Reading a minibinder's interface with a DUF427 protein

A tyrosine sits on a loop of the target, a DUF427 domain-containing protein from an unclassified Mesorhizobium, with acidic residues on either side and a strand of small and hydrophobic side chains nearby.

The target sequence is: MQTSPASSMHFPTAPAIVPFDGTVTVRFSDAIVASSERAKLLYEDGRNPVFYIPFEDIYFELFEKTNTTSDSPWGTASYWRVHAAGASADNFMRAYETPETAALAIARHGVFDPHKARIDADPAEDKQHTPHLPE

The 92-residue minibinder starts as: SNPNLTERSRQKIIRKMIRLAFKAVYGSPDDPEAKEALRELVDQLNRYFLSGPDSRVLRKVRRALKRAYRKVKDKKVKKLVEKIVRLAKKLM

Predicted starting complex, target first:
């Protein structure tokens, strides 16, 4: 942004978005609610990498979109509540459905609250260990 | 259950089956009977993931999988269910 006295304002930097080579699994109340081999990692300075999971790999049958939104330089995020095993959690997942151009790579990808979700990553190294020996 | 499977390998197979079932549900927006059968399959797969190699839970997974195969009509979604069937055979 080249305008006016934004000198005291930090411009959002373009995040590094890269494919994660492996499986990411998301659990709520012990139930697996998302699992993807096509997750993306978002890297931002000073923060842990964040997994973004495409909507097709999310079990939306357990989710309810709510009226909660938040605004950011990426666009407006929508939020979902999750229900499983008699439990529920508000704002369990958020996503940019129609983000700004800089965030198109994560459009319709879910991000899960790490305080409410258990997120496990299993790198794809195991695929390269497939034995070719006769059994 | 399959005695040649480690717990890590068993869980990896189940996670892959769950992932395919999620895609099958997502691909069935206009077929409520298929979605109901696939939802039951997802429920049983989650139970089996947590239970360890409990043969009683595995039998419920197989029953739900057979019903899902029967109920799914869309060719693309049926292929996803066929992949789940092949993975289920590795658990036996």
């Amino acid at each position: 942004m080249q305008t006016s006295p934004a000198s005291s304002m930090h411009f959002p930097t373009a995040p590094a978005i890269v494919p994660f080579d492996g499986t990411v699994t998301v659990r709520f109340s012990d139930a697996i609610v998302a699992s993807s081999e096509r997750a993306k990692l978002l890297y931002e300075d000073g923060r842990n990498p964040v997994f973004y999971i495409p909507f097709e790999d999310i079990y939306f049958e357990l989710f309810e979109k709510t009226n909660t939104t938040s605004d950011s330089p990426w666009g407006t995020a929508s939020y979902w509540r999750v229900h499983a095993a008699g439990a529920s959690a508000d704002n369990f997942m958020r996503a940019y459905e129609t983000p700004e151009t800089a965030a198109l790579a994560i459009a319709r990808h879910g991000v899960f609250d790490p305080h409410k979700a258990r997120i496990d990553a299993d790198p794809a190294e195991d695929k390269q260990h497939t034995p070719h020996l006769p059994e | 259950s399959n005695p040649n499977l480690t717990e890590r390998s068993r869980q990896k197979i189940i996670r892959k089956m769950i992932r395919l079932a999620f895609k099958a549900v997502y691909g069935s927006p206009d077929d409520p009977e298929a979605k109901e059968a696939l939802r039951e399959l997802v429920d049983q797969l989650n139970r089996y993931f947590l239970s360890g190699p409990d043969s009683r839970v595995l039998r419920k997974v197989r029953r739900a999988l057979k019903r899902a195969y029967r109920k799914v009509k869309d060719k693309k979604v049926k292929k996803l269910v066929e992949k789940i069937v092949r993975l289920a055979k590795k658990l036996m």

All structures here are predicted, and all effects on binding are computed from them rather than measured.

That tyrosine is the target's Tyr59. At the start it meets the binder's Phe22 and Val25, from helix 1, and Val42, from helix 2. Each mutant is made from the best design so far, called the working design, and compared with it.

Does Tyr26 to Lys, together with Val42 to Gly, make the binder hold more tightly or more loosely? Far more loosely, the prediction says. The binder's Tyr26, on helix 1, rests against the target's Phe55 and Glu56, while Val42 covers target Tyr59. The mutant has no reliable placement. Losing an aromatic ring and a hydrophobic side chain probably strips away packing, though the two effects cannot be separated.

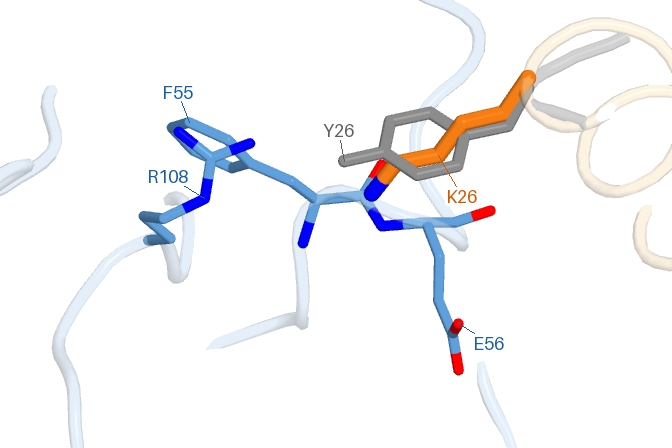
Tyr26 to Lys is overlaid on the earlier pose, with the old side chain gray, the new one orange, and target Phe55, Glu56 and Arg108 blue. Throughout, dashed lines are the polar contacts of just the one model drawn; the text goes by what most predictions agree on, which may be fewer bonds.

True or false: Phe22 to Val with Phe49 to Val weakens binding? True, predicted binding is much weaker. The binder's Phe22 spans target Ile32, Val33, Ala34, Asp57 and Tyr59, and its Phe49, on helix 2, lies against target Arg27 and Ile32. No trustworthy complex emerges for the mutant. Valine is hydrophobic too, but presumably too short to replace one or both rings.

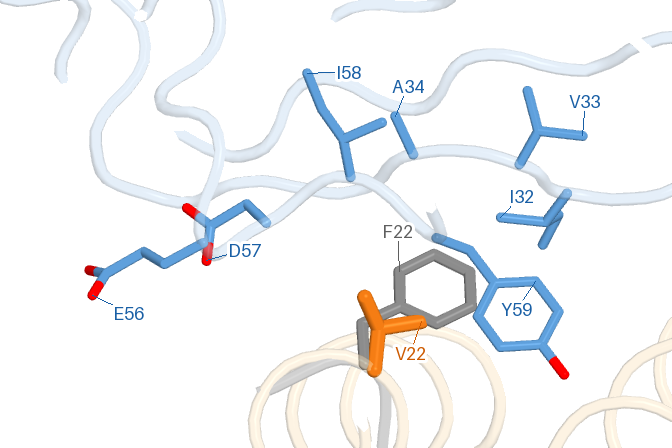
Phe22 to Val is overlaid on the earlier pose, among target residues including Ile32, Val33, Ala34 and Tyr59.

Is Asn46 to Met, paired with Leu50 to Asn, bad news? Yes, modelled binding suffers badly, and the binder's position becomes uncertain. On its helix 2, Asn46 touches target Ala31 and Ile32 and hydrogen-bonds to the Ile32 backbone, while Leu50 leans on target Asp30. Methionine lacks the amide that makes this bond, which may account for part of the loss.

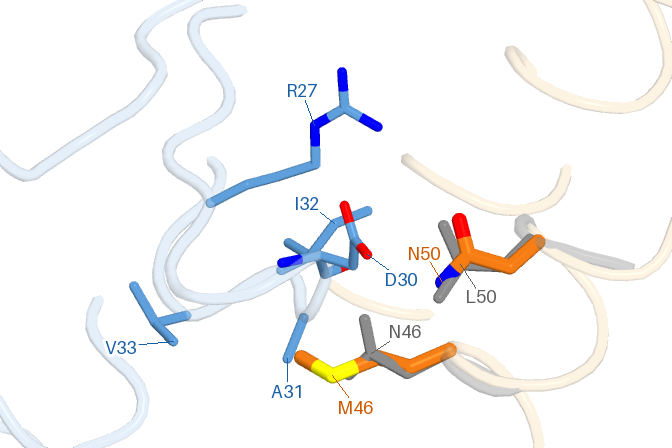
Asn46 to Met and Leu50 to Asn are overlaid on the earlier pose, near target Asp30, Ala31 and Ile32.

Would Arg19 to Lys give a tighter or a looser complex? A much looser one is predicted. From helix 1, the binder's Arg19 lies along target Ser35, Ser36 and Glu37 and forms a salt bridge with the glutamate. Lysine keeps the charge, yet the mutant cannot be placed with confidence, so arginine's reach and flat, hydrogen-bonding tip seem to matter.

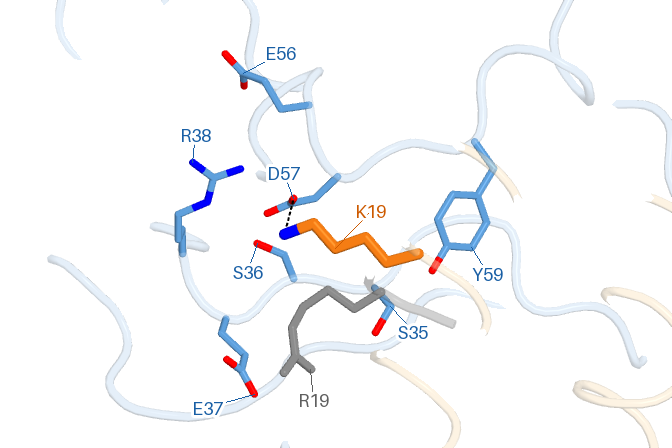
Arg19 to Lys appears with target residues including Ser35, Ser36 and Glu37.

True or false: Lys23 to Arg loosens the binder's hold? False, it is predicted to bind more tightly, and this becomes the working design. The binder's Lys23, on helix 1, forms salt bridges with target Glu56 and Asp57, close to the like charge of target Arg38. Arginine stays near that charge and loses the bridges, so the local contacts do not explain the gain. A new contact between binder Tyr26 and target Phe60 may contribute.

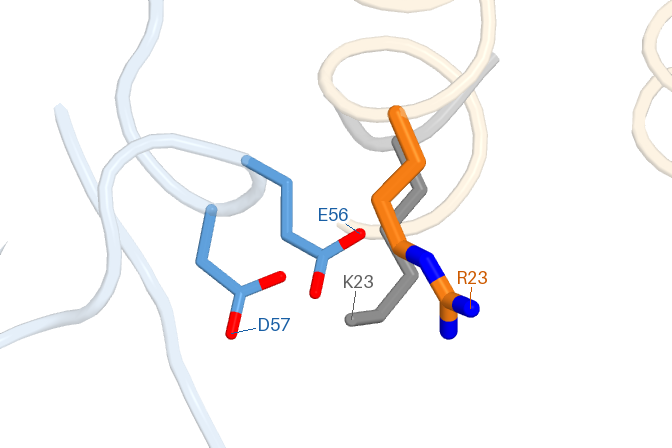
Lys23 to Arg is shown beside target Glu56 and Asp57.

Does Val42 to Leu spell trouble? Yes, computed binding falls sharply. Leucine meets the target's Tyr59 just as valine does, but the binder shifts, and its Phe22 picks up target Ile58. The larger side chain probably pushes the partners out of their better fit, so an added contact need not mean a better interface.

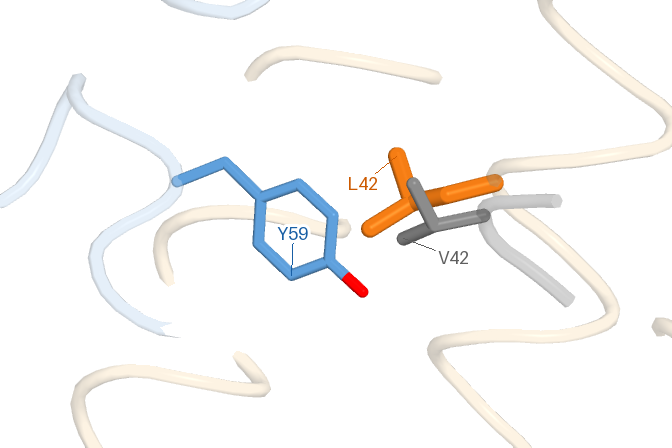
Val42 to Leu is shown against target Tyr59.

Is binding tighter or looser with Arg19 to Tyr and Arg23 to Tyr? Far looser, by prediction, with no dependable arrangement of the partners. Tyrosine at binder position 23 removes a positive charge near target Arg38, but at position 19 it cannot keep the salt bridge to target Glu37. Since even lysine fares poorly there, losing Arg19 is a plausible cause, although this pair does not isolate it.

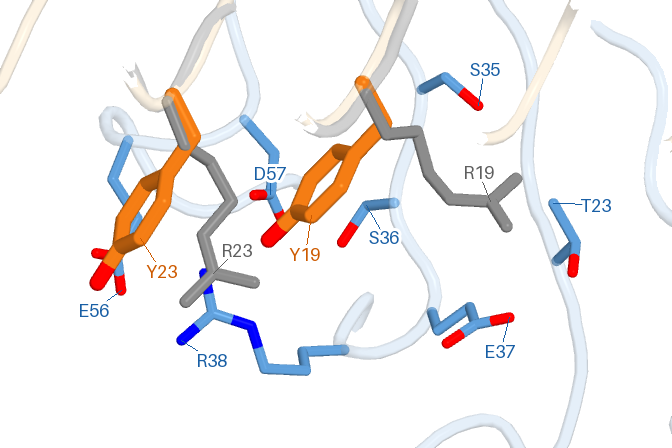
Arg19 to Tyr and Arg23 to Tyr are overlaid on the earlier pose, near target Glu37, Arg38, Glu56 and Asp57.

Is it true that Arg15 to Lys with Leu20 to Tyr weakens binding? No, predicted binding is far stronger, and both helix 1 mutations carry forward. In the working design Arg15 only grazes target Thr25 and Ile32; lysine brushes these and Ser35. Neither residue at binder position 20 touches the target consistently. Elsewhere, binder Asn46 gains packing against target Ile32, and binder Phe49 leaves target Arg27. These small changes do not explain so large a gain.

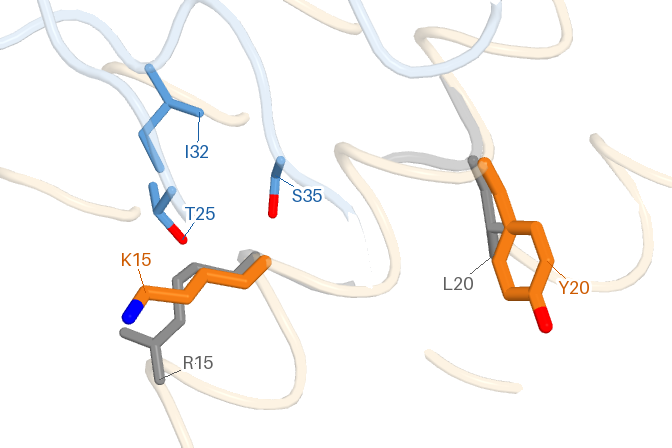
Arg15 to Lys and Leu20 to Tyr appear with target Thr25, Ile32 and Ser35.

Is Ser9 to Glu bad news for binding? No, it is neutral news in the model, and the working design keeps serine. Neither side chain at this helix 1 position makes lasting contact with the target, which probably leaves the new charge little to act on.

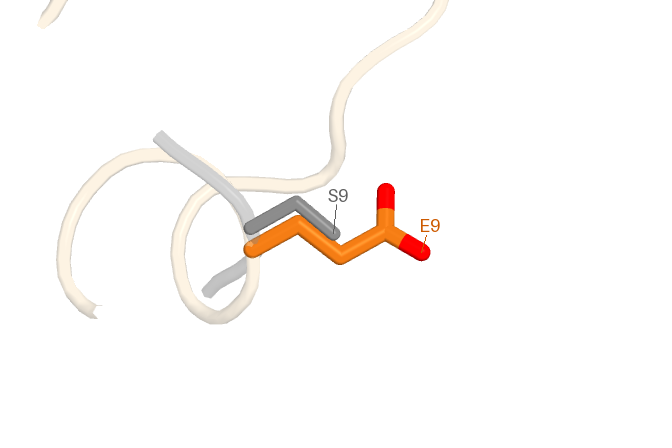
Ser9 to Glu is shown with no target residue close enough to draw.

Do Arg39 to Lys and Lys90 to Leu tighten or loosen binding? They are predicted to tighten it, and both join the working design. On binder helix 2, Lys39 keeps arginine's packing and salt bridge with target Glu61 and adds target Tyr59. On helix 4, Lys90 has no stable partner, whereas Leu90 settles on target Pro134. Binder Leu87 also reaches that proline, and binder Lys16 meets target Leu133. A hydrophobic patch seems to form against the target's tail, though either mutation could supply the gain.

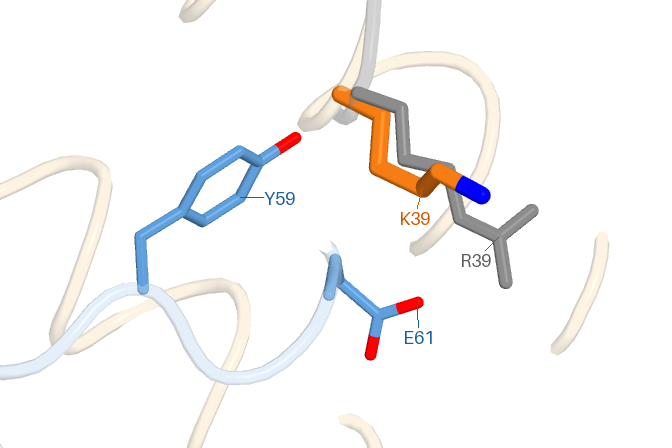
Arg39 to Lys is shown with target Tyr59 and Glu61.

True or false: Lys16 to Asn with Tyr26 to Met binds less tightly? True, and by a wide predicted margin. The binder's Lys16, on helix 1, touches target Leu133, hydrogen-bonds to the Pro134 backbone and pairs with the charge of Glu135. Its Tyr26 now lies against target Phe55, Glu56 and Phe60 and hydrogen-bonds to Arg108. The mutant's placement is unresolved; a short, neutral asparagine and the loss of the ring could each be costly.

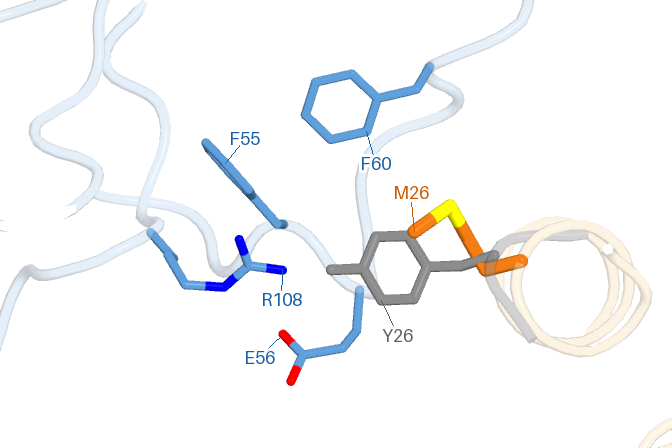
Tyr26 to Met appears among target Phe55, Glu56, Phe60 and Arg108.

Does binding suffer from Lys35 to Ile with Lys90's replacement changed again, Leu90 to Val? Yes, heavily in the prediction, which yields no convincing complex. Isoleucine cannot keep the salt bridge from Lys35, on binder helix 2, to target Glu61, and valine may fall short of target Pro134, which Leu90 reaches. Either loss could be responsible.

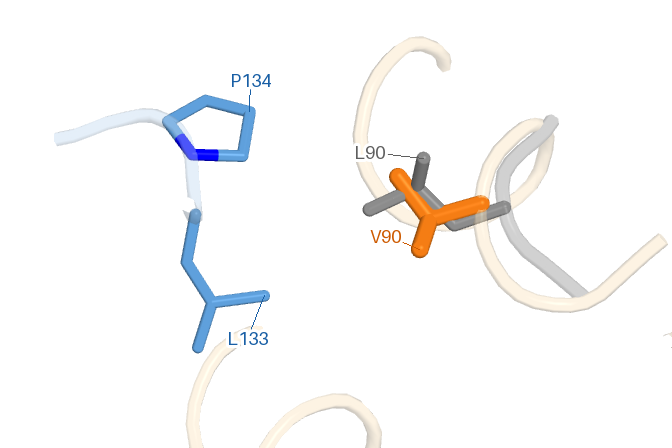
Leu90 to Val is shown near target Leu133 and Pro134.

Would Ser9 to Ile with Tyr26 to Trp bind more tightly or more loosely? Neither; expected binding is about the same, and the working design stands. Binder Ser9 by now skims target Pro131, while isoleucine has no regular contact. Tryptophan keeps the packing against target Phe55, Glu56 and Phe60 but drops the hydrogen bond to Arg108, and binder Arg23 loses its contact with target Glu56. This suggests that the aromatic surface matters more than tyrosine's hydroxyl.

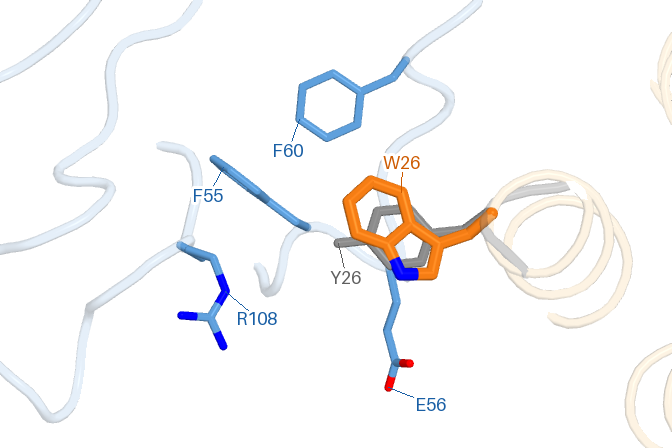
Tyr26 to Trp appears among target Phe55, Glu56, Phe60 and Arg108.

Is it true that Leu50 to Pro loosens binding? Yes, modelled binding is far weaker. The binder's Leu50 rests on target Asp30, whereas proline makes no sustained contact and the binder adopts a different pose. Proline lacks the backbone hydrogen that helices use for bonding, so it may also distort helix 2.

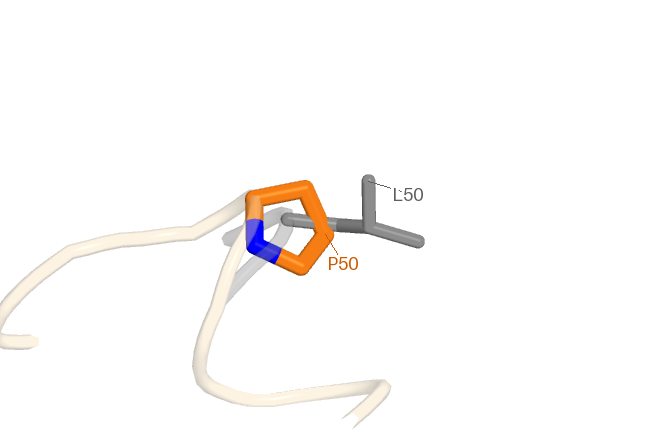
Leu50 to Pro is shown with the old binder overlaid on the new pose and no target residue close enough to draw.

Are Lys39 to Tyr and Lys83 to Arg bad news together? Yes, predicted binding drops steeply, leaving no clear pose. The binder's Lys39 touches target Tyr59 and forms a salt bridge with Glu61, while its Lys83, on helix 4, hardly reaches target Glu135. Losing the charge at position 39 looks the likelier cause, but neither mutation is tested alone.

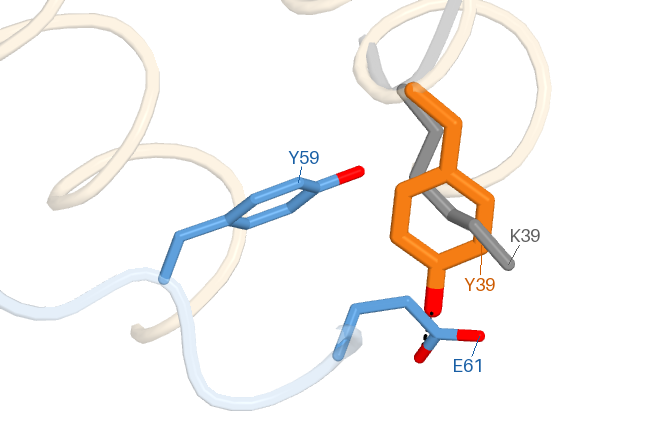
Lys39 to Tyr is shown beside target Tyr59 and Glu61.

Which way does binding move with Val25 to Thr and Tyr26 to Arg? It is predicted to loosen greatly. Threonine keeps valine's contacts with target Tyr59 and Glu61, but arginine retains only target Phe55, losing Glu56, Phe60 and Arg108. Binder Phe22, Arg23 and Lys39 also part from target Asp57, Glu56 and Tyr59, respectively. New contacts from binder Arg8, Lys15 and Phe49 to target Asp122, Thr25 and Arg27 evidently do not compensate. A charged chain probably suits the phenylalanine patch poorly, though threonine's polarity may also count.

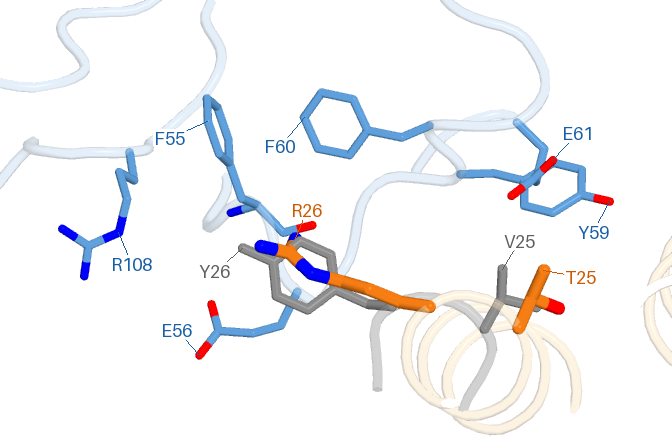
Tyr26 to Arg and Val25 to Thr appear with target residues including Phe55, Tyr59, Phe60 and Glu61.

True or false: Asn46 to Ile weakens the binder's hold? True, computed binding is much weaker, with no credible docking. The binder's Asn46 touches target Ala31 and hydrogen-bonds to the backbone of Ile32. Isoleucine's side chain, like methionine's earlier, cannot replace that bond, suggesting that this strand needs a polar partner.

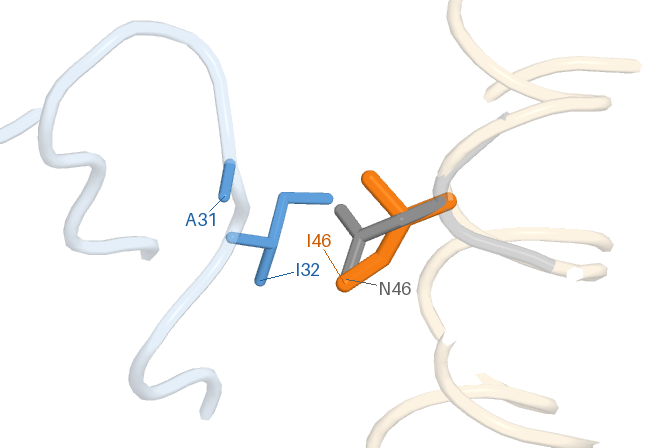
Asn46 to Ile is overlaid on the earlier pose, beside target Ala31 and Ile32.

Which design ranks highest overall? It is the one carrying Arg15 to Lys, Leu20 to Tyr, Lys23 to Arg, Arg39 to Lys and Lys90 to Leu. It is predicted to bind far better than the start, with a confidently modelled interface.

Its sequence is: SNPNLTERSRQKIIKKMIRYAFRAVYGSPDDPEAKEALKELVDQLNRYFLSGPDSRVLRKVRRALKRAYRKVKDKKVKKLVEKIVRLAKLLM

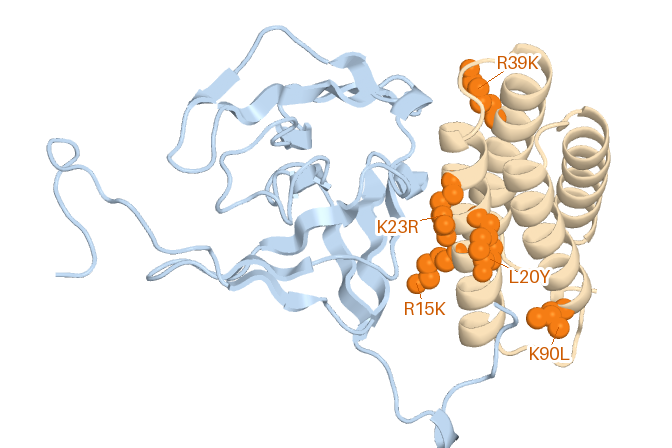
The whole final complex shows the target in pale blue and the binder in pale orange, with side chains that differ from the start as orange spheres.

So what does this target want from a binder? On helix 1, the predictions favor aromatic rings: Phe22 across the target's Ile32 strand and Tyr59, and tyrosine or tryptophan at position 26 against target Phe55 and Phe60. The evidence for both comes from paired mutations. They also favor arginine over lysine at binder position 19, facing target Glu37, and at position 23. Binder Lys15 and Tyr20 are favored as a pair, for unclear reasons.

On helix 2, they favor a compact valine at position 42 against target Tyr59, asparagine at 46 for the backbone of target Ile32, and hydrophobic Phe49 and Leu50 next along the binder. Less certainly, they favor lysines at binder positions 35 and 39 beside target Glu61, and binder Lys16, Leu87 and Leu90 along the target's tail.

The predictions argue against shrinking the binder's aromatic side chains, enlarging position 42, making position 46 hydrophobic, putting proline at 50, or removing the positive charges that face the target's Glu37 and Glu61.